A minibinder for UPF0235 protein RF_1332

The starting design is a 90-residue minibinder that rests its first and third helices against a patch of helices and loops on its target, UPF0235 protein RF_1332. Nothing here was measured in an experiment: the structures and the effects on binding are all computed predictions.

Target sequence: MNKFYNYNSSSHQVLLNLKVKPNSKQNLISDFVIINNIPYLKLSIKATPEQGKANEEIINYLAKEWKLSRKDIEIIKGHTNSLKTILIKNIDEDYLNLIINSYIK

Starting binder sequence: GEDEDEDEDEDEEDAEEARANQSLFRVYKKYGGTKAKSVKDAIKAAIKAYKIVKKETGLPASFLKLFMVHIVAYPNPEFAKEVAKALKKQ

Along binder helix 1, Glu10, Asp11 and Asp14 form salt bridges with target Arg70. Binder Ala18, Asn21, Gln22 and Phe25 line the middle of the interface, and Lys29 pairs with target Asp94. From helix 3, binder Phe67 and His70 lean on target Lys67, while binder Tyr74 and the loop residue Pro75 meet target Leu98. Each round makes one or more replacements in the working design, the best so far, and is judged against it.

Round 1 makes p.Asp14Glu, and computed binding goes up. The aspartate offers only a salt bridge to target Arg70. Glutamate keeps that bridge, hydrogen-bonds to the arginine's backbone and lies against target Ser69 and Arg70, so its extra methylene seems to supply useful reach. Elsewhere, binder His70 gains a hydrogen bond to the backbone of target Glu65. Glu14 enters the working design.

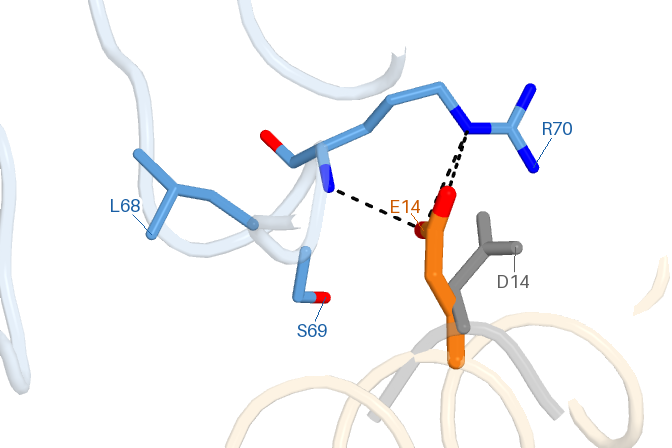
The p.Asp14Glu replacement, with the old side chain in gray, the new one in orange, and target Leu68, Ser69 and Arg70 in blue. The close-ups each come from a single predicted structure, whose polar contacts are dashed; a bond that most other predictions lack is treated as absent in the text.

In round 2, p.Ser38Thr leaves computed binding about where it was. This position lies in a binder loop, where neither serine nor threonine keeps in touch with the target, so the added methyl group presumably has little to act on. Ser38 stays.

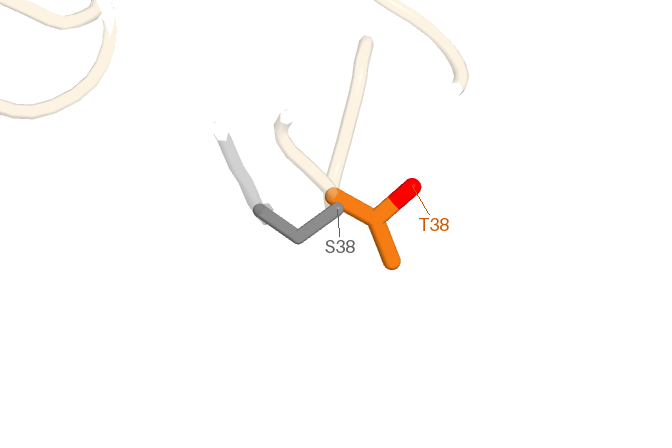
The p.Ser38Thr replacement, with no target residue near enough to draw.

With p.Phe67Tyr in round 3, computed binding goes down sharply. The phenylalanine on helix 3 rests against target Lys67, but the tyrosine variant cannot be placed reliably on the target. Its hydroxyl may crowd the site or be buried without a partner. The working design keeps Phe67.

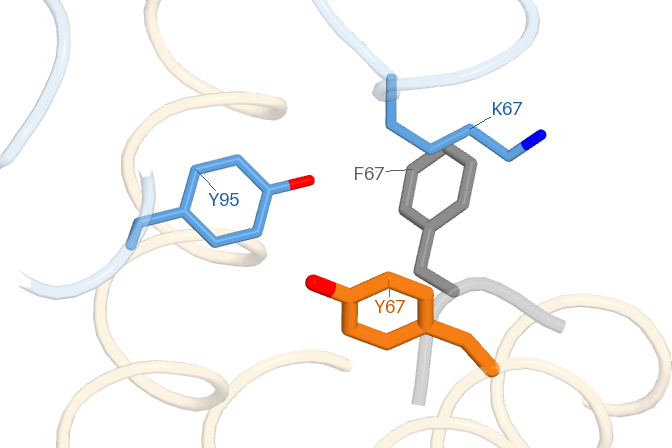
The p.Phe67Tyr variant laid onto the earlier pose, beside target Lys67 and Tyr95.

Round 4 tries p.Asn21Gln, and computed binding falls a long way. Binder Asn21 lies against target Lys67 and hydrogen-bonds to target Tyr95. Glutamine carries the same amide one carbon farther out, yet gives no dependable binding arrangement, which suggests that the amide's position matters. Asn21 is retained.

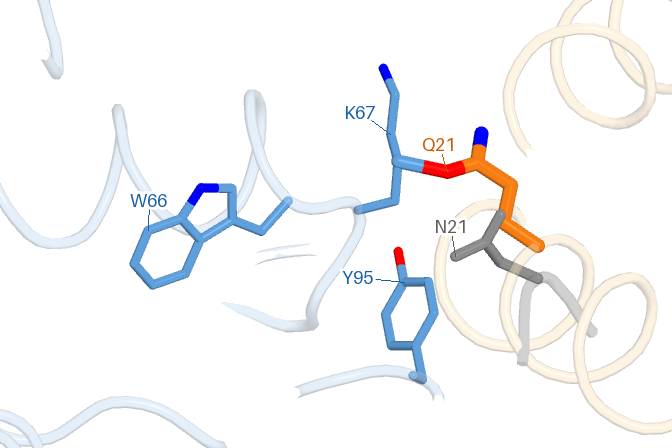
The p.Asn21Gln replacement near target Trp66, Lys67 and Tyr95.

The replacement in round 5, p.Phe25Lys, sends computed binding far down. The ring on helix 1 covers target Asp94, Tyr95 and Leu98, and without it the binder's placement is uncertain. Lysine could in principle pair with the aspartate, but a flexible, charged chain is probably a poor substitute for a broad nonpolar face. Phe25 remains.

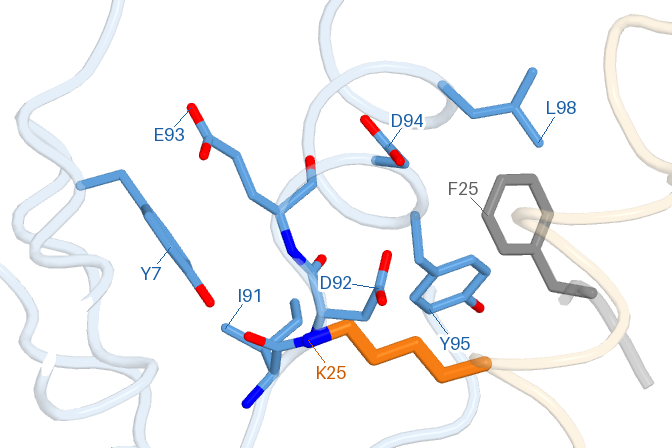
The p.Phe25Lys variant laid onto the earlier pose, with target residues including Asp92, Asp94, Tyr95 and Leu98.

Round 6 brings p.Ala18Val, and computed binding drops steeply. Both side chains touch target Leu68 from helix 1, but other contacts suffer. Binder Gln22 loses its hydrogen bond to the backbone of target Asp92 and its contact with target Tyr95, and binder His70 leaves target Lys67. The branched valine may wedge apart surfaces that alanine lets close, and it is set aside.

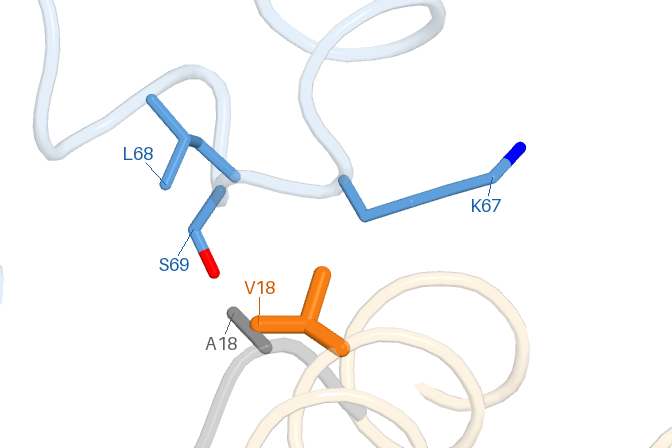
The p.Ala18Val replacement beside target Lys67, Leu68 and Ser69.

After p.Asn21Leu in round 7, computed binding is far lower. Leucine is close to asparagine in size but cannot make its hydrogen bond to target Tyr95, and no trustworthy model of the complex emerges. Filling the space is apparently not enough, and the asparagine stays.

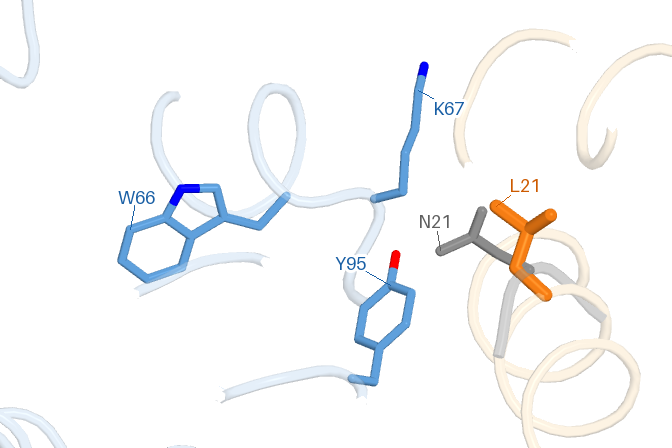
The p.Asn21Leu replacement with target Trp66, Lys67 and Tyr95.

Round 8 tests p.Arg26Leu, which takes computed binding down heavily. The arginine on helix 1 only grazes target Asp92, yet the leucine variant has no convincing placement. The contacts do not explain so large a loss, though a positive charge near this acidic stretch of the target might help. Arg26 is kept.

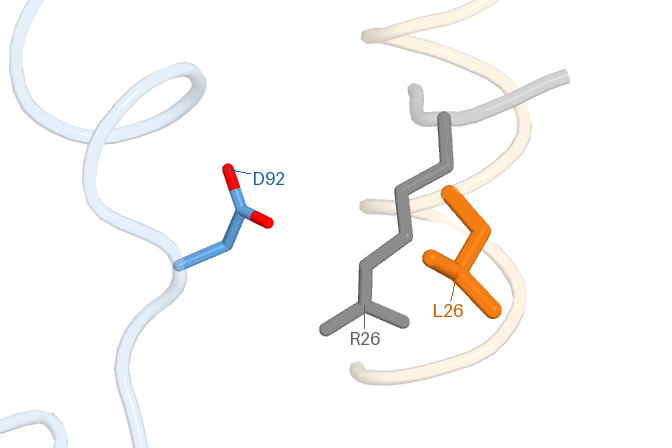
The p.Arg26Leu variant laid onto the earlier pose, near target Asp92.

Round 9 combines p.Glu14Asp with p.Asn21Phe, and computed binding goes down. The binder shifts, and position 14 trades target Ser69 and Arg70 for target Lys64. Binder Phe21 touches target Lys67 and Tyr95 without the old hydrogen bond. Binder Gln22 moves its hydrogen bonding from the backbone of target Asn90 and Asp92 to that of Lys67, a residue that binder Phe67 no longer touches. The new contacts apparently fail to repay the old, though neither replacement can take the blame alone. Both are dropped.

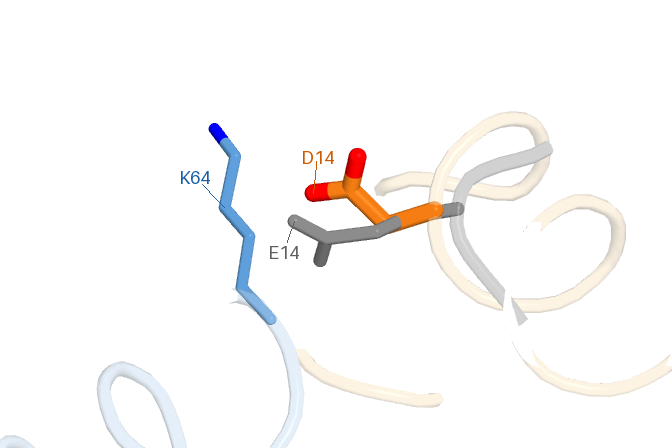
The p.Glu14Asp replacement near target Lys64, with the old binder laid onto the new pose.

Together, p.Arg26His and p.Pro75Phe lower computed binding greatly in round 10. Beforehand, binder Arg26 brushes target Asp92 and binder Pro75 sits on target Leu98; afterward, the complex is too uncertain to read. Losing the arginine's charge or swapping a rigid loop residue for a bulky one could each be responsible. Neither is carried forward.

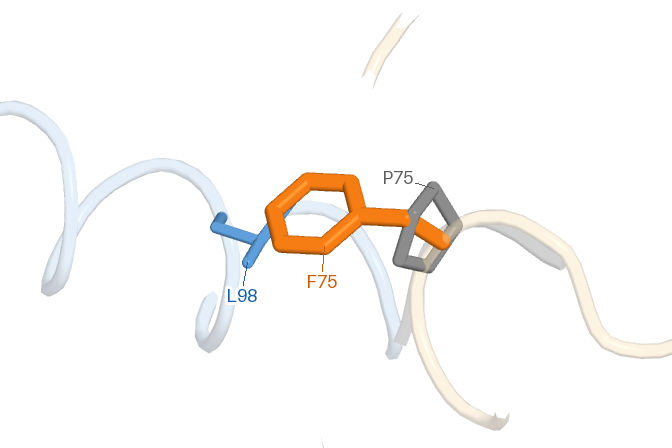
The p.Pro75Phe replacement beside target Leu98, with the variant laid onto the earlier pose.

In round 11 the replacement is p.Tyr74Val, and computed binding declines. The tyrosine on helix 3 hydrogen-bonds to the backbone of target Glu65 and lies against target Leu98, Ile99 and Ser102. Valine reaches only Leu98, and binder His70 also loses hold of target Glu65 and Lys67. Valine seems too short to cover this patch and is not adopted.

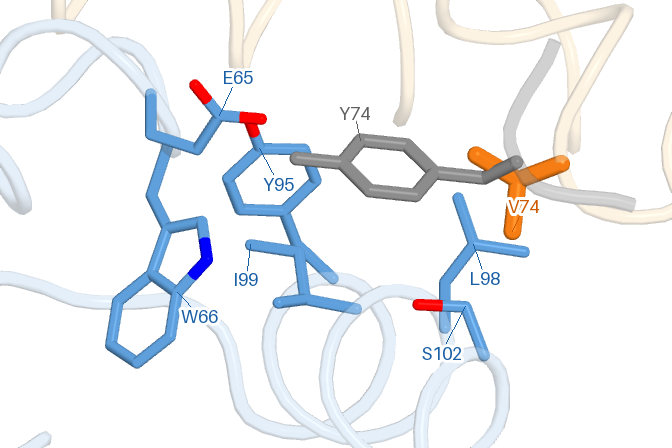
The p.Tyr74Val replacement among target Glu65, Tyr95, Leu98, Ile99 and Ser102.

Round 12 pairs p.Asp11Lys with p.Ala18Ile, and computed binding plunges. In the working design, Asp11 only skims target Ser69, Arg70 and Lys71, while Ala18 touches target Leu68. The variant finds no reliable fit. Lysine may be repelled by the basic target residues, and isoleucine may crowd position 18 as valine seemed to, but the effects cannot be separated. Both are discarded.

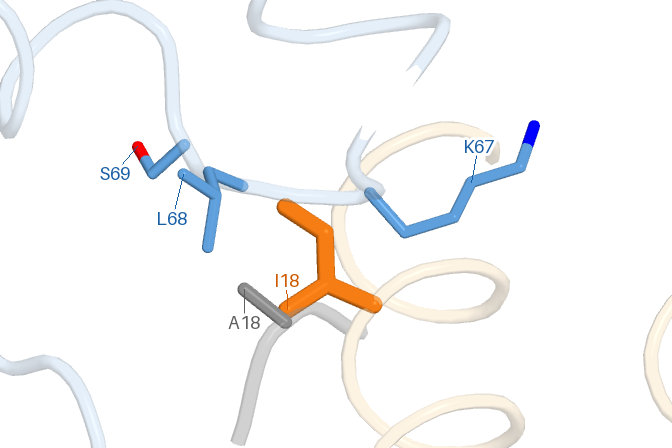
The p.Ala18Ile replacement next to target Lys67, Leu68 and Ser69.

Round 13 joins p.Ser38Thr with p.Tyr74Leu, and computed binding rises. Position 38 still makes no lasting contact. Leucine gives up the tyrosine's links to target Glu65 and Ser102 and nestles against target Tyr95, Leu98 and Ile99. Binder Ala18 now reaches target Ser69, binder Phe25 reaches target Asp92, and binder His70 switches its hydrogen bond from target Glu65 to Tyr95, while binder Gln22 lets go of target Asn90 and Tyr95.

Since p.Ser38Thr alone changed little, leucine is the likely source of the gain. It extends farther than valine and may match this nonpolar patch more closely than tyrosine. Both replacements pass into the working design.

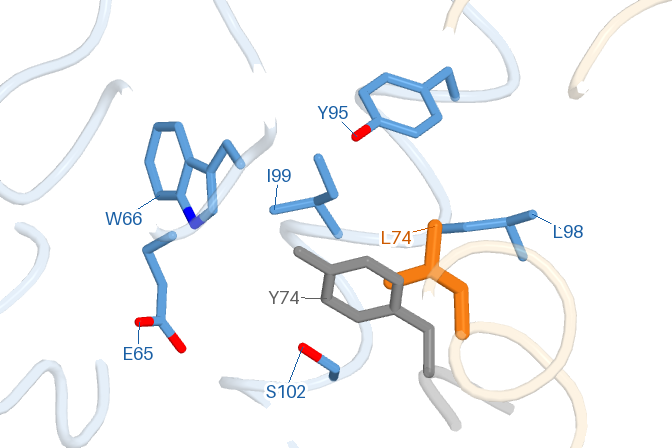
The p.Tyr74Leu replacement among target Glu65, Tyr95, Leu98, Ile99 and Ser102.

With p.His70Met in round 14, computed binding goes down by a wide margin. The histidine on helix 3 touches target Lys67 and Tyr95 and hydrogen-bonds to the latter. Methionine leaves the binding arrangement unresolved, perhaps because the site favors a compact polar ring. His70 stays.

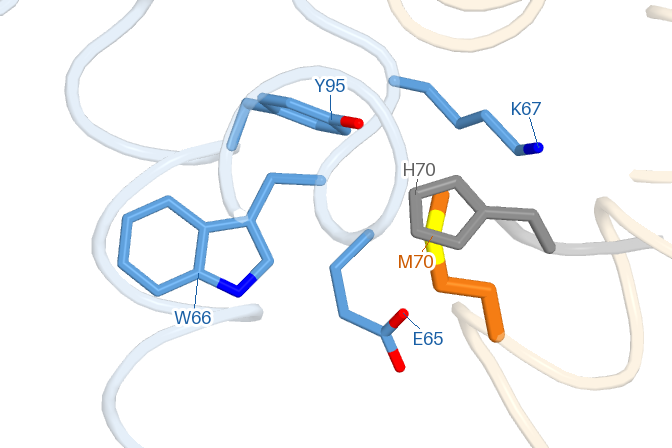
The p.His70Met replacement with target Glu65, Trp66, Lys67 and Tyr95.

Round 15 makes p.Phe63Val, and computed binding moves up. Neither side chain at this helix 3 position has a steady contact with the target, so the contacts offer no explanation. The smaller residue might let the binder's own helices settle differently. Val63 is carried forward.

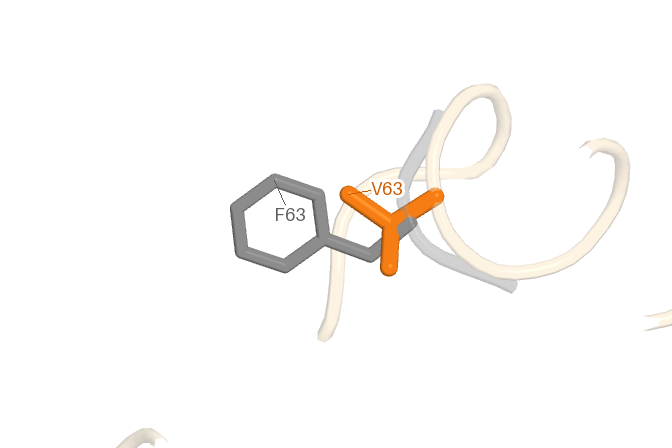
The p.Phe63Val replacement, with no target residue close enough to show.

In round 16, p.Asn21Asp drives computed binding far down. Aspartate has nearly the shape of the asparagine that meets target Lys67 and Tyr95, but the variant's position on the target is unclear. Even beside a lysine, burying a charge and losing the amide's hydrogen-bond donor may be costly. Asn21 remains.

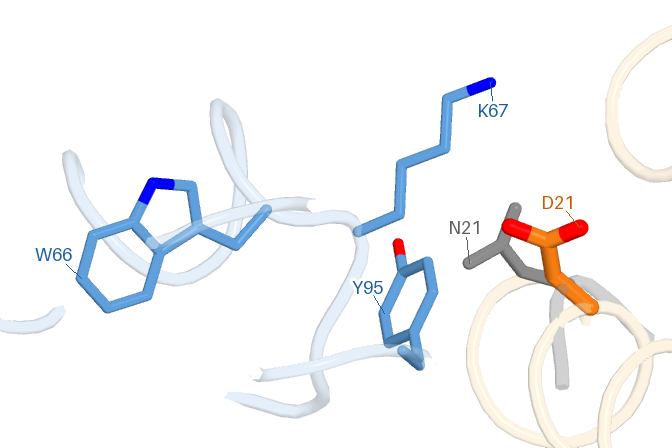
The p.Asn21Asp replacement beside target Trp66, Lys67 and Tyr95.

Round 17 tries p.His70Tyr with p.Pro75Phe, and computed binding falls sharply. Binder His70 rests on target Lys67 and binder Pro75 on target Leu98, whereas the variant gives no credible complex. Either larger ring could crowd the interface, but neither is tested alone. The working design is unchanged.

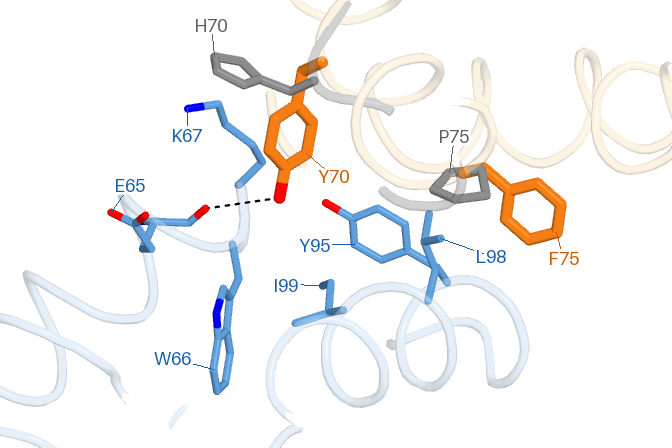
The p.His70Tyr and p.Pro75Phe replacements with target Glu65, Trp66, Lys67, Tyr95, Leu98 and Ile99.

The best design of the series is the one from round 15, carrying p.Asp14Glu, p.Ser38Thr, p.Phe63Val and p.Tyr74Leu. Its computed binding is far above that of the start, and its interface is predicted with confidence.

Final binder sequence: GEDEDEDEDEDEEEAEEARANQSLFRVYKKYGGTKAKTVKDAIKAAIKAYKIVKKETGLPASVLKLFMVHIVALPNPEFAKEVAKALKKQ

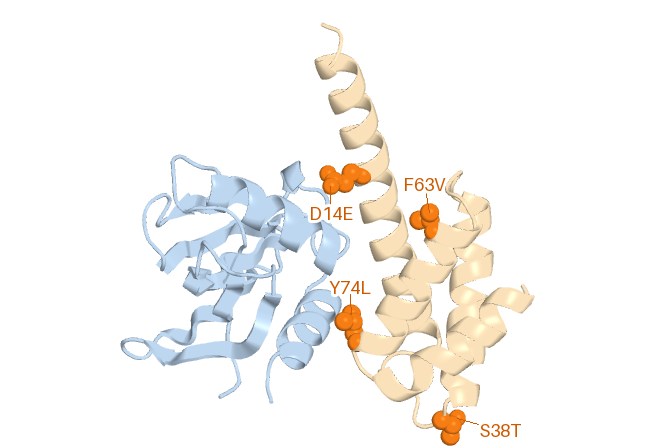
The final complex, with the target in pale blue, the binder in pale orange and the side chains that differ from the start as orange spheres.

On binder helix 1, the predictions favor acidic residues at 11 and 14 facing target Arg70, with the longer glutamate at 14. They favor a small alanine at 18 against target Leu68, asparagine's short neutral amide at 21 for target Tyr95, and phenylalanine at 25 across target Tyr95 and Leu98. Binder Gln22 bonds to the backbone of target Asp92 and binder Lys29 pairs with target Asp94, though neither was varied. On helix 3 and the following loop, the preference is for binder Phe67 and His70 against target Lys67, leucine at 74 on target Tyr95, Leu98 and Ile99, and proline at 75. Binder Arg26 and Val63 are also favored, for reasons the contacts leave open.

The predictions argue against branched bulk at binder position 18, a longer, nonpolar or acidic residue at 21, lysine at 25, leucine at 26, an added hydroxyl at 67, methionine at 70 and a side chain as short as valine at 74. Around target Lys67 and Tyr95 in particular, even a chemically modest replacement can cost a great deal of computed binding.